Target, the hydrogenase maturation nickel metallochaperone HypA from Atribacterota (possibly one domain of it): MHELRLVREVFEDLLRRGEAEGLQRITRVYLRMGDFTEIDPEVLRYFFTEESRGTILEGAELVIEHSPLRELRLLSFEGE
Starting antibody Fv, heavy-chain variable domain (HC) then light-chain variable domain (LC): VH: EVQLQQSGAELVKPGASVKLSCTASGFNITNLVLHWVKQRPEQGLEWIGRIAFRNGKTKYDPKFQGKATITADTSSNTAYLQLSSLTSEDTAVYYCARLFLYNYWGQGTTLTVSS VL: DIVLTQSQKFMSTSVGDRVSVTCKASQNVKKYLAWYQQKPGQSPKALIYSPTLYESGVPDRFTGSGSGTDFTLTISNVQSEDLAEYFCQQLYSEPYTFGGGTKLEIK

HypA helps deliver nickel to hydrogenase enzymes as they mature. The site offered to the antibody is built mainly from two target helices. One supplies Leu4, Val7, Arg8, Phe11, Glu12, Leu15, Arg16 and Glu19; the other supplies Glu42, Val43, Tyr46, Phe47, Glu50 and Glu51. Loop residues, among them Ile39, Asp40 and Arg53 to Ile56, line the edges. The surface therefore mixes greasy patches with many acidic side chains and a few basic ones.

Every structure and every binding outcome here is computed from modelled complexes, and none is measured. Antibody residues are numbered sequentially along each chain and always carry HC or LC; residues without a chain label belong to the target. The starting design is the first reference, and a mutant replaces it only if it ranks higher. Try to guess each answer before reading on.

Mutant 1. What happens with LC L53F/L91D? LC Leu53, in CDR-L2, packs on Leu4 and Ile39. LC Leu91, in CDR-L3, uses its backbone to hydrogen-bond Tyr46.

Prediction: the mutant ranks far lower, so the reference stays. The model gives no trustworthy placement for either new side chain, so there are no new contacts to read. L91D puts a negative charge where an uncharged side chain was, which may hurt, but the pair cannot show which mutation is to blame.

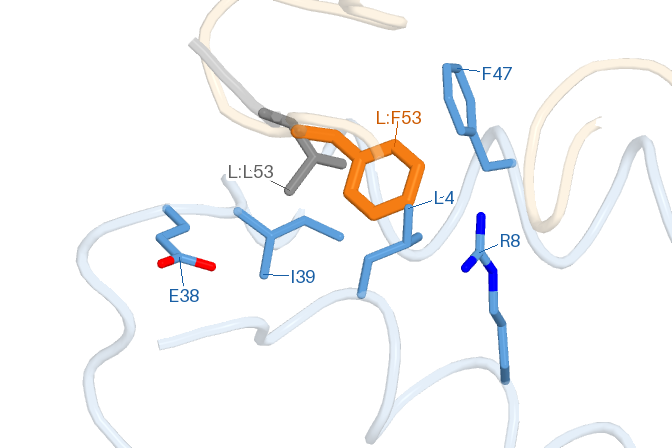
LC L53F laid onto the reference's pose, near Leu4, Arg8, Glu38, Ile39 and Phe47, with the old side chain gray, the new one orange and target residues blue. Throughout, dashed lines are the polar contacts of just the one model drawn; some don't hold up in repeat predictions, and the text doesn't count them.

Mutant 2. Can LC Tyr49 become aspartate, Y49D? This framework residue lies beside CDR-L2, and its aromatic ring packs on Leu4 and Phe47.

Prediction: the mutation is strongly deleterious, and the reference is kept. Again the new residue has no reliably modelled position. A likely reason is that a small, charged side chain is a poor partner for two nonpolar target residues.

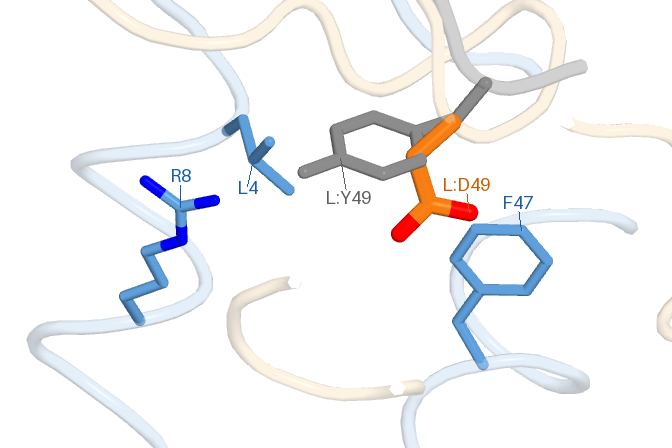
LC Y49D laid onto the reference's pose, with Leu4, Arg8 and Phe47 of the target.

Mutant 3. How much does the side chain of HC Leu101 matter? The mutation is L101A, in CDR-H3. The leucine packs on Val7, Phe11, Phe47 and Glu51, while its backbone hydrogen-bonds to Arg8 and Glu51.

Prediction: the mutant scores below the reference, which carries on unchanged. Contacts around the alanine are not modelled with confidence. Alanine is nonpolar too, but much smaller, so the probable loss is of greasy contact area.

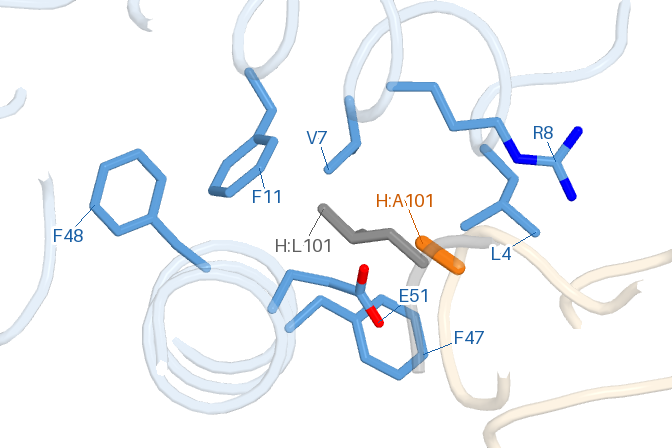
HC L101A beside Leu4, Val7, Arg8, Phe11, Phe47, Phe48 and Glu51.

Mutant 4. Does one extra methyl group count at LC position 50? The mutation is S50T, in CDR-L2, where the serine packs on Val43.

Prediction: neutral. The mutant scores level with the reference and is not carried forward. LC Thr50 packs on Val43 and also Phe47, LC Leu53 reaches Phe47 as well, and HC Arg54 forms a salt bridge with Glu19. Against that, HC Asn31 and HC Arg54 lose hydrogen bonds to the backbones of Ile56 and Gln24, and HC Tyr102 stops packing on Phe11. These gains and losses may roughly cancel.

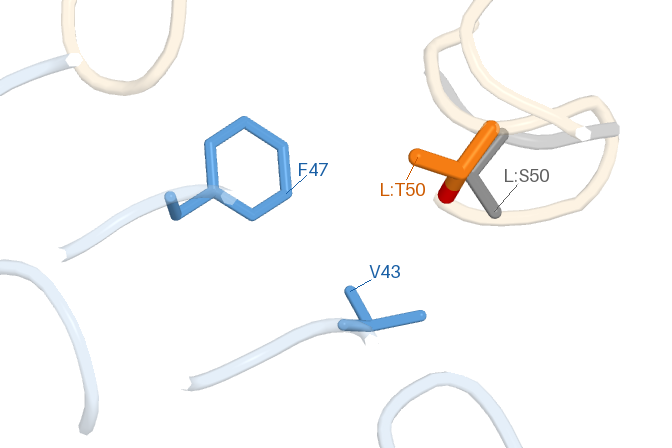
LC S50T next to Val43 and Phe47.

Mutant 5. Does HC position 27 need an aromatic ring? The mutation is F27I, in CDR-H1. The phenylalanine packs on Arg16, at the edge of the site.

Prediction: the mutation is harmless but brings no gain, so the reference stays. HC Ile27 keeps no lasting contact with the target. Nearby, HC Asn28 trades its packing on Leu15 for a hydrogen bond to Glu19, HC Arg54 loses its bond to the Gln24 backbone, and HC Tyr102 leaves Phe11. The contact with Arg16 seems to contribute little.

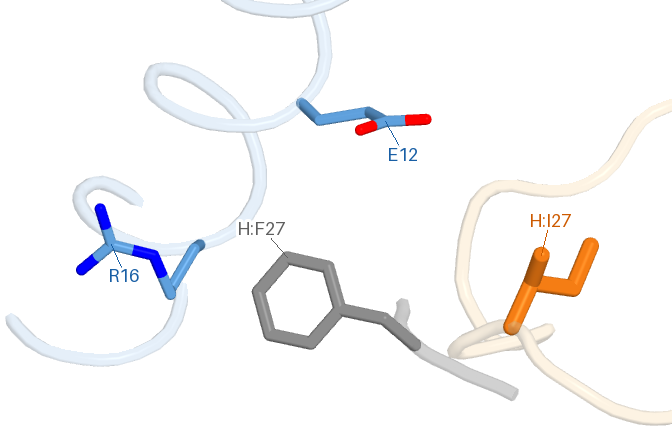
HC F27I with Glu12 and Arg16 of the target.

Mutant 6. What if HC Tyr102 becomes an acid, Y102D? This CDR-H3 tyrosine is busy: it packs on Arg8, Phe11, Glu12 and Glu51, and its side chain hydrogen-bonds to Glu12 and to the backbone of Arg8.

Prediction: deleterious. The mutant ranks lower, and the reference is retained. The aspartate's own contacts cannot be read reliably from the model. Its negative charge would sit near Glu12 and Glu51, also negative, so repulsion is a reasonable inference, alongside the lost ring.

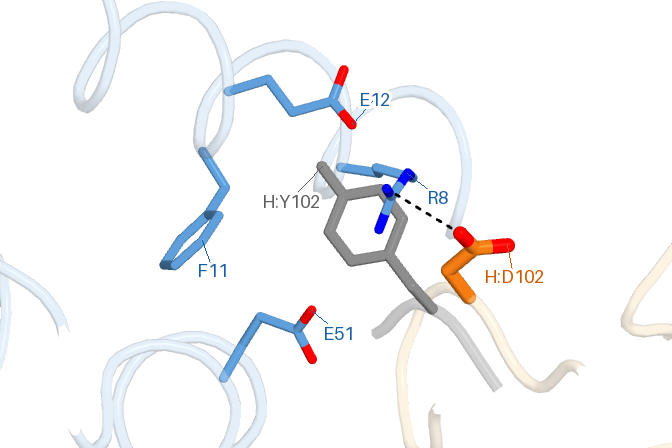
HC Y102D among Arg8, Phe11, Glu12 and Glu51.

Mutant 7. How does HC R54K/L101D fare? HC Arg54, in CDR-H2, packs on Thr55 and Ile56 and hydrogen-bonds to the backbone of Gln24. HC Leu101 holds the CDR-H3 contacts described for mutant 3.

Prediction: the double mutant scores far below the reference, which remains in place. Neither new side chain is placed with any certainty. R54K keeps the positive charge, whereas L101D puts a negative one among nonpolar neighbors. The second change looks the more disruptive, but the two were not separated.

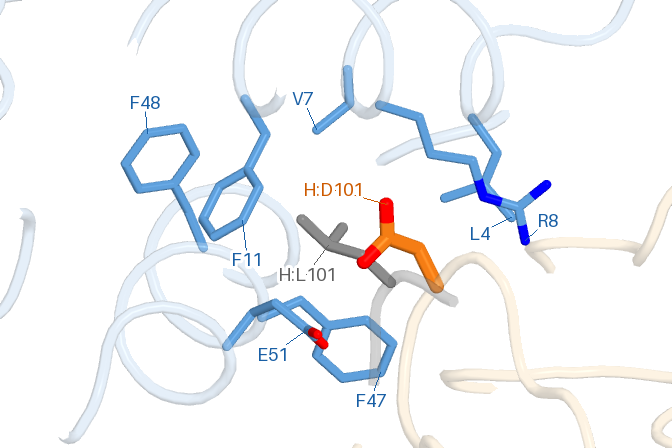
HC L101D laid onto the reference's pose, with Leu4, Val7, Arg8, Phe11, Phe47, Phe48 and Glu51.

Mutant 8. What does N28T do in CDR-H1? HC Asn28 packs on Leu15, near the outer end of the first target helix.

Prediction: beneficial. The mutant ranks higher and becomes the new reference, so HC Thr28 is carried forward. Yet the threonine makes only marginal contact, with Glu19. The modelled contacts do not explain the improvement, and it is safer to say so than to invent a cause.

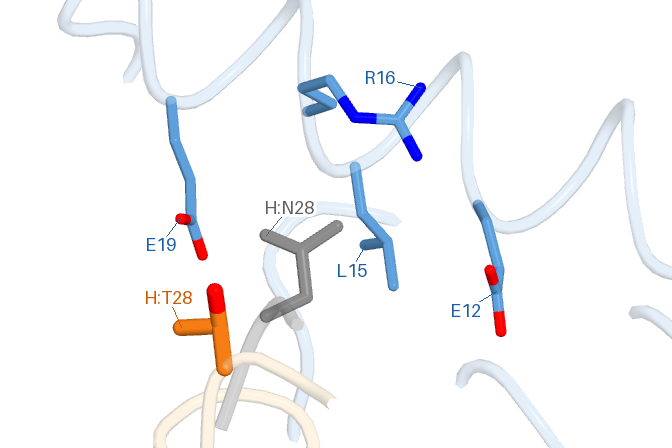
HC N28T near Glu12, Leu15, Arg16 and Glu19.

Mutant 9. Is Y102D received differently now that HC position 28 is threonine? HC Tyr102 still packs on Arg8, Phe11, Glu12 and Glu51, with hydrogen bonds to Glu12 and the Arg8 backbone.

Prediction: the mutation is again harmful, and the reference holds. Once more, the aspartate has no dependable modelled contacts. The same outcome in two backgrounds fits the idea that a negative charge is unwelcome beside Glu12 and Glu51.

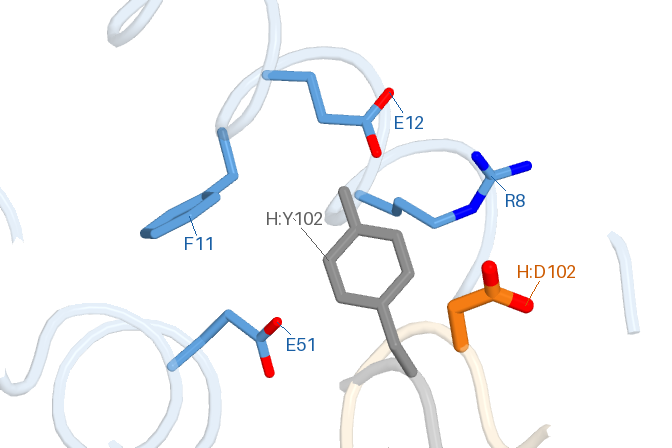
HC Y102D in the design carrying HC Thr28, with Arg8, Phe11, Glu12 and Glu51.

Mutant 10. Could a basic residue replace LC Tyr32? The mutation is Y32R, in CDR-L1. In the current reference, the tyrosine packs on Val43 and Tyr46 of the second helix.

Prediction: the mutant scores below the reference and is set aside. The arginine's position is too uncertain to interpret. Glu42 and Glu50 are nearby, but any attraction to them is evidently not enough in the prediction; losing the aromatic packing is the likelier issue.

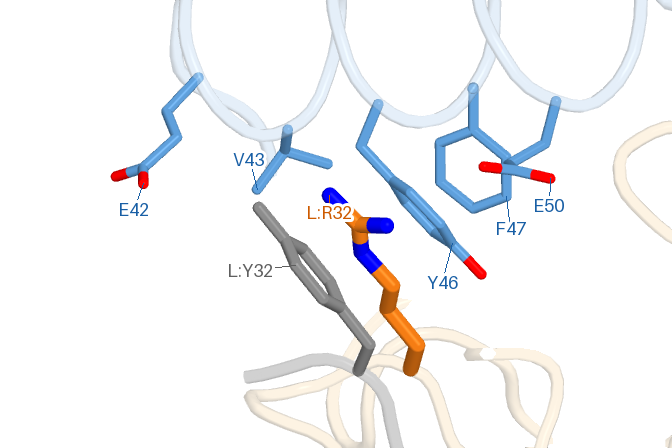
LC Y32R with Glu42, Val43, Tyr46, Phe47 and Glu50.

Mutant 11. What about HC N31Q/Y102R? HC Asn31, in CDR-H1, packs on Leu15 and Thr55 and hydrogen-bonds to Glu19. HC Tyr102 has the contacts given for mutant 9.

Prediction: the pair is helpful. It ranks higher and becomes the reference, with both mutations carried forward. HC Gln31 keeps the old contacts and adds packing on Ile56 and a hydrogen bond to its backbone. HC Arg102 packs on Phe11, Glu12 and Glu51 and forms salt bridges with both acids. HC Arg98 switches its salt bridge from Glu51 to Glu12, and HC Leu101 trades Val7 and Phe11 for Leu4. Opposite charges probably help at position 102, but the credit belongs to the pair.

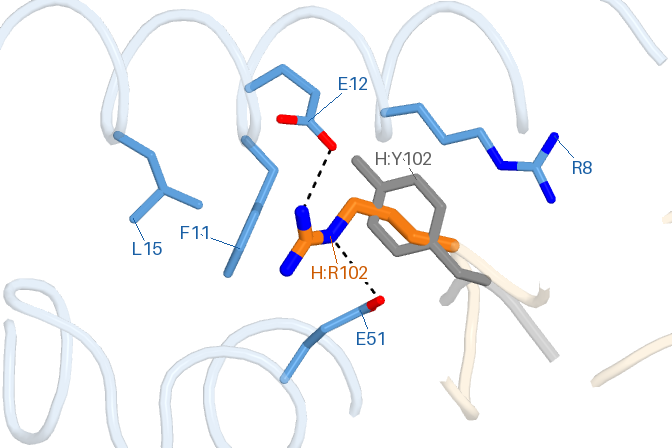
HC Y102R with Arg8, Phe11, Glu12, Leu15 and Glu51.

Mutant 12. Can the same two positions take HC Q31M/R102H? HC Gln31 now packs on Leu15, Thr55 and Ile56 and hydrogen-bonds to Glu19 and the Ile56 backbone. HC Arg102 bridges Glu12 and Glu51.

Prediction: the mutant ranks far lower, and the reference stays. HC Met31 keeps the packing but loses both hydrogen bonds. HC His102 still packs on Phe11, Glu12 and Glu51, adds Arg8, and has hydrogen bonds to the two acids in place of salt bridges. Weaker polar and charge pairing may explain part of the drop, though so many surviving contacts make its size surprising. Neither mutation can be blamed alone.

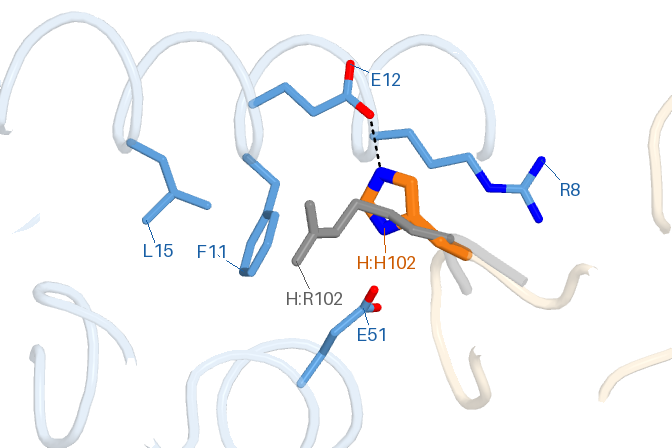
HC R102H with Arg8, Phe11, Glu12, Leu15 and Glu51.

Mutant 13. What does S56I do at the end of CDR-L2? LC Ser56 has no lasting contact with the target.

Prediction: the mutation is beneficial, and the mutant becomes the reference with LC Ile56 carried forward. The isoleucine packs on His2 and Arg5, and LC Leu53 adds contact with Glu38. A larger, nonpolar side chain plausibly covers target surface that serine leaves untouched.

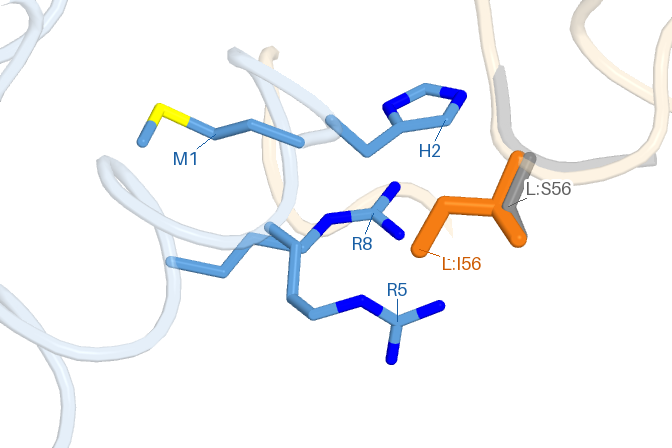
LC S56I near Met1, His2, Arg5 and Arg8.

Mutant 14. Does the length of the acid at LC position 55 matter? The mutation is E55D, in CDR-L2. The glutamate forms a salt bridge with Arg8.

Prediction: neutral, so the reference is unchanged. LC Asp55 keeps the salt bridge and packs on Leu4, while LC Leu53 loses Glu38. Keeping the negative charge opposite Arg8 is probably why the shorter acid is tolerated.

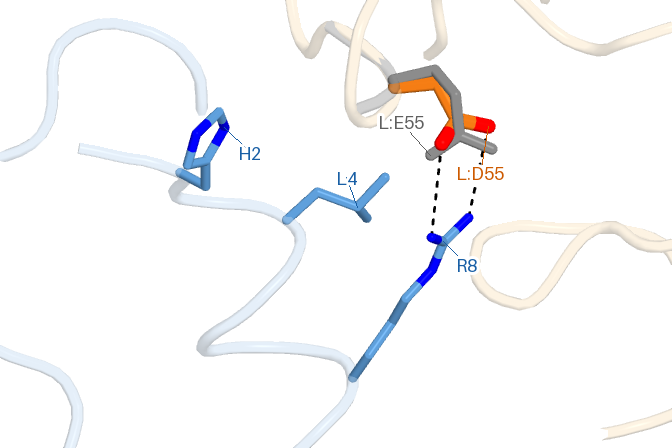
LC E55D with His2, Leu4 and Arg8.

Mutant 15. Can a nonaromatic residue serve at LC position 49? The mutation is Y49L. In this reference, the tyrosine packs on Leu4.

Prediction: the mutant scores about level with the reference and is not adopted. LC Leu49 still packs on Leu4. Elsewhere, HC Leu101 exchanges Leu4 for Val7, LC Lys31 gains Val43, LC Thr52 loses its hydrogen bond to the Glu38 backbone, and LC Leu53 loses Glu3. Leucine, like tyrosine, can offer uncharged bulk to Leu4, which fits the level result.

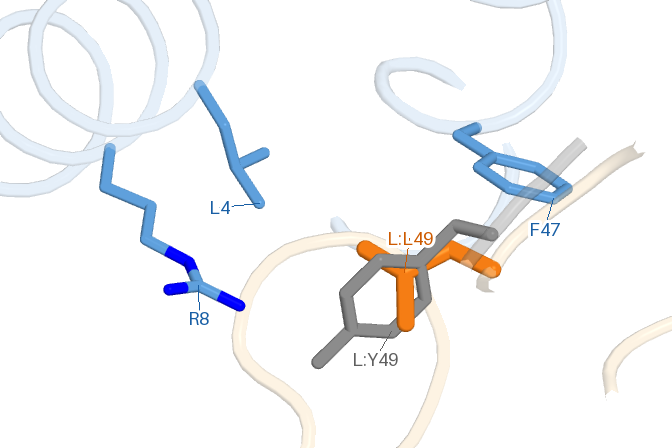
LC Y49L with Leu4, Arg8 and Phe47.

The best design is therefore the reference from mutant 13, which differs from the start by HC N28T/N31Q/Y102R and LC S56I. It is predicted to rank far above the starting design, and its modelled interface carries moderate confidence.

Final design, HC then LC: VH: EVQLQQSGAELVKPGASVKLSCTASGFTITQLVLHWVKQRPEQGLEWIGRIAFRNGKTKYDPKFQGKATITADTSSNTAYLQLSSLTSEDTAVYYCARLFLRNYWGQGTTLTVSS VL: DIVLTQSQKFMSTSVGDRVSVTCKASQNVKKYLAWYQQKPGQSPKALIYSPTLYEIGVPDRFTGSGSGTDFTLTISNVQSEDLAEYFCQQLYSEPYTFGGGTKLEIK

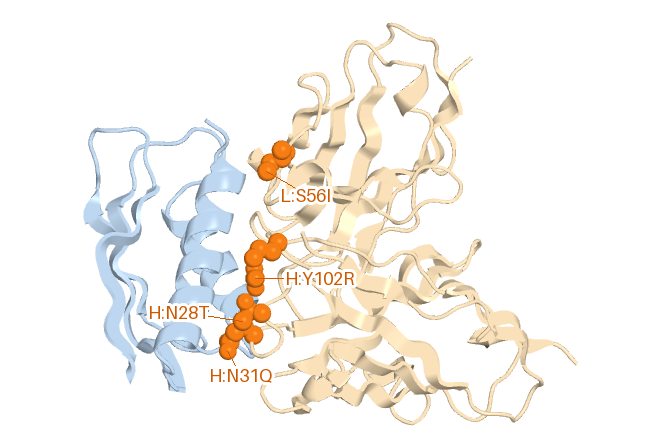
The whole final complex, target pale blue and binder pale orange, with the side chains that differ from the start shown as orange spheres.

What does this target want from a binder? The predictions favor a greasy center with charges matched around it. HC position 101 favors leucine against the nonpolar helix surface: alanine ranks lower, and aspartate appears in a pair that ranks far lower. LC position 49 accepts tyrosine or leucine but not aspartate. LC position 32 favors tyrosine over arginine, and LC position 56 gains from isoleucine.

Among the acids, HC position 102 favors arginine facing Glu12 and Glu51, though its support comes from a double mutant. Aspartate there is unfavorable in both backgrounds, and histidine belongs to a pair that fares badly. HC position 31 seems to suit glutamine, which can both pack and hydrogen-bond, with the same caution about paired mutations. An acid at LC position 55, of either length, suits Arg8.

Some positions are forgiving: HC 27 tolerates isoleucine, and LC 50 tolerates threonine. HC Thr28 is favored for reasons the contacts do not reveal. Above all, the predictions advise against placing negative charge beside the target's glutamates or its nonpolar patches, and against trimming the leucine at the center of CDR-H3.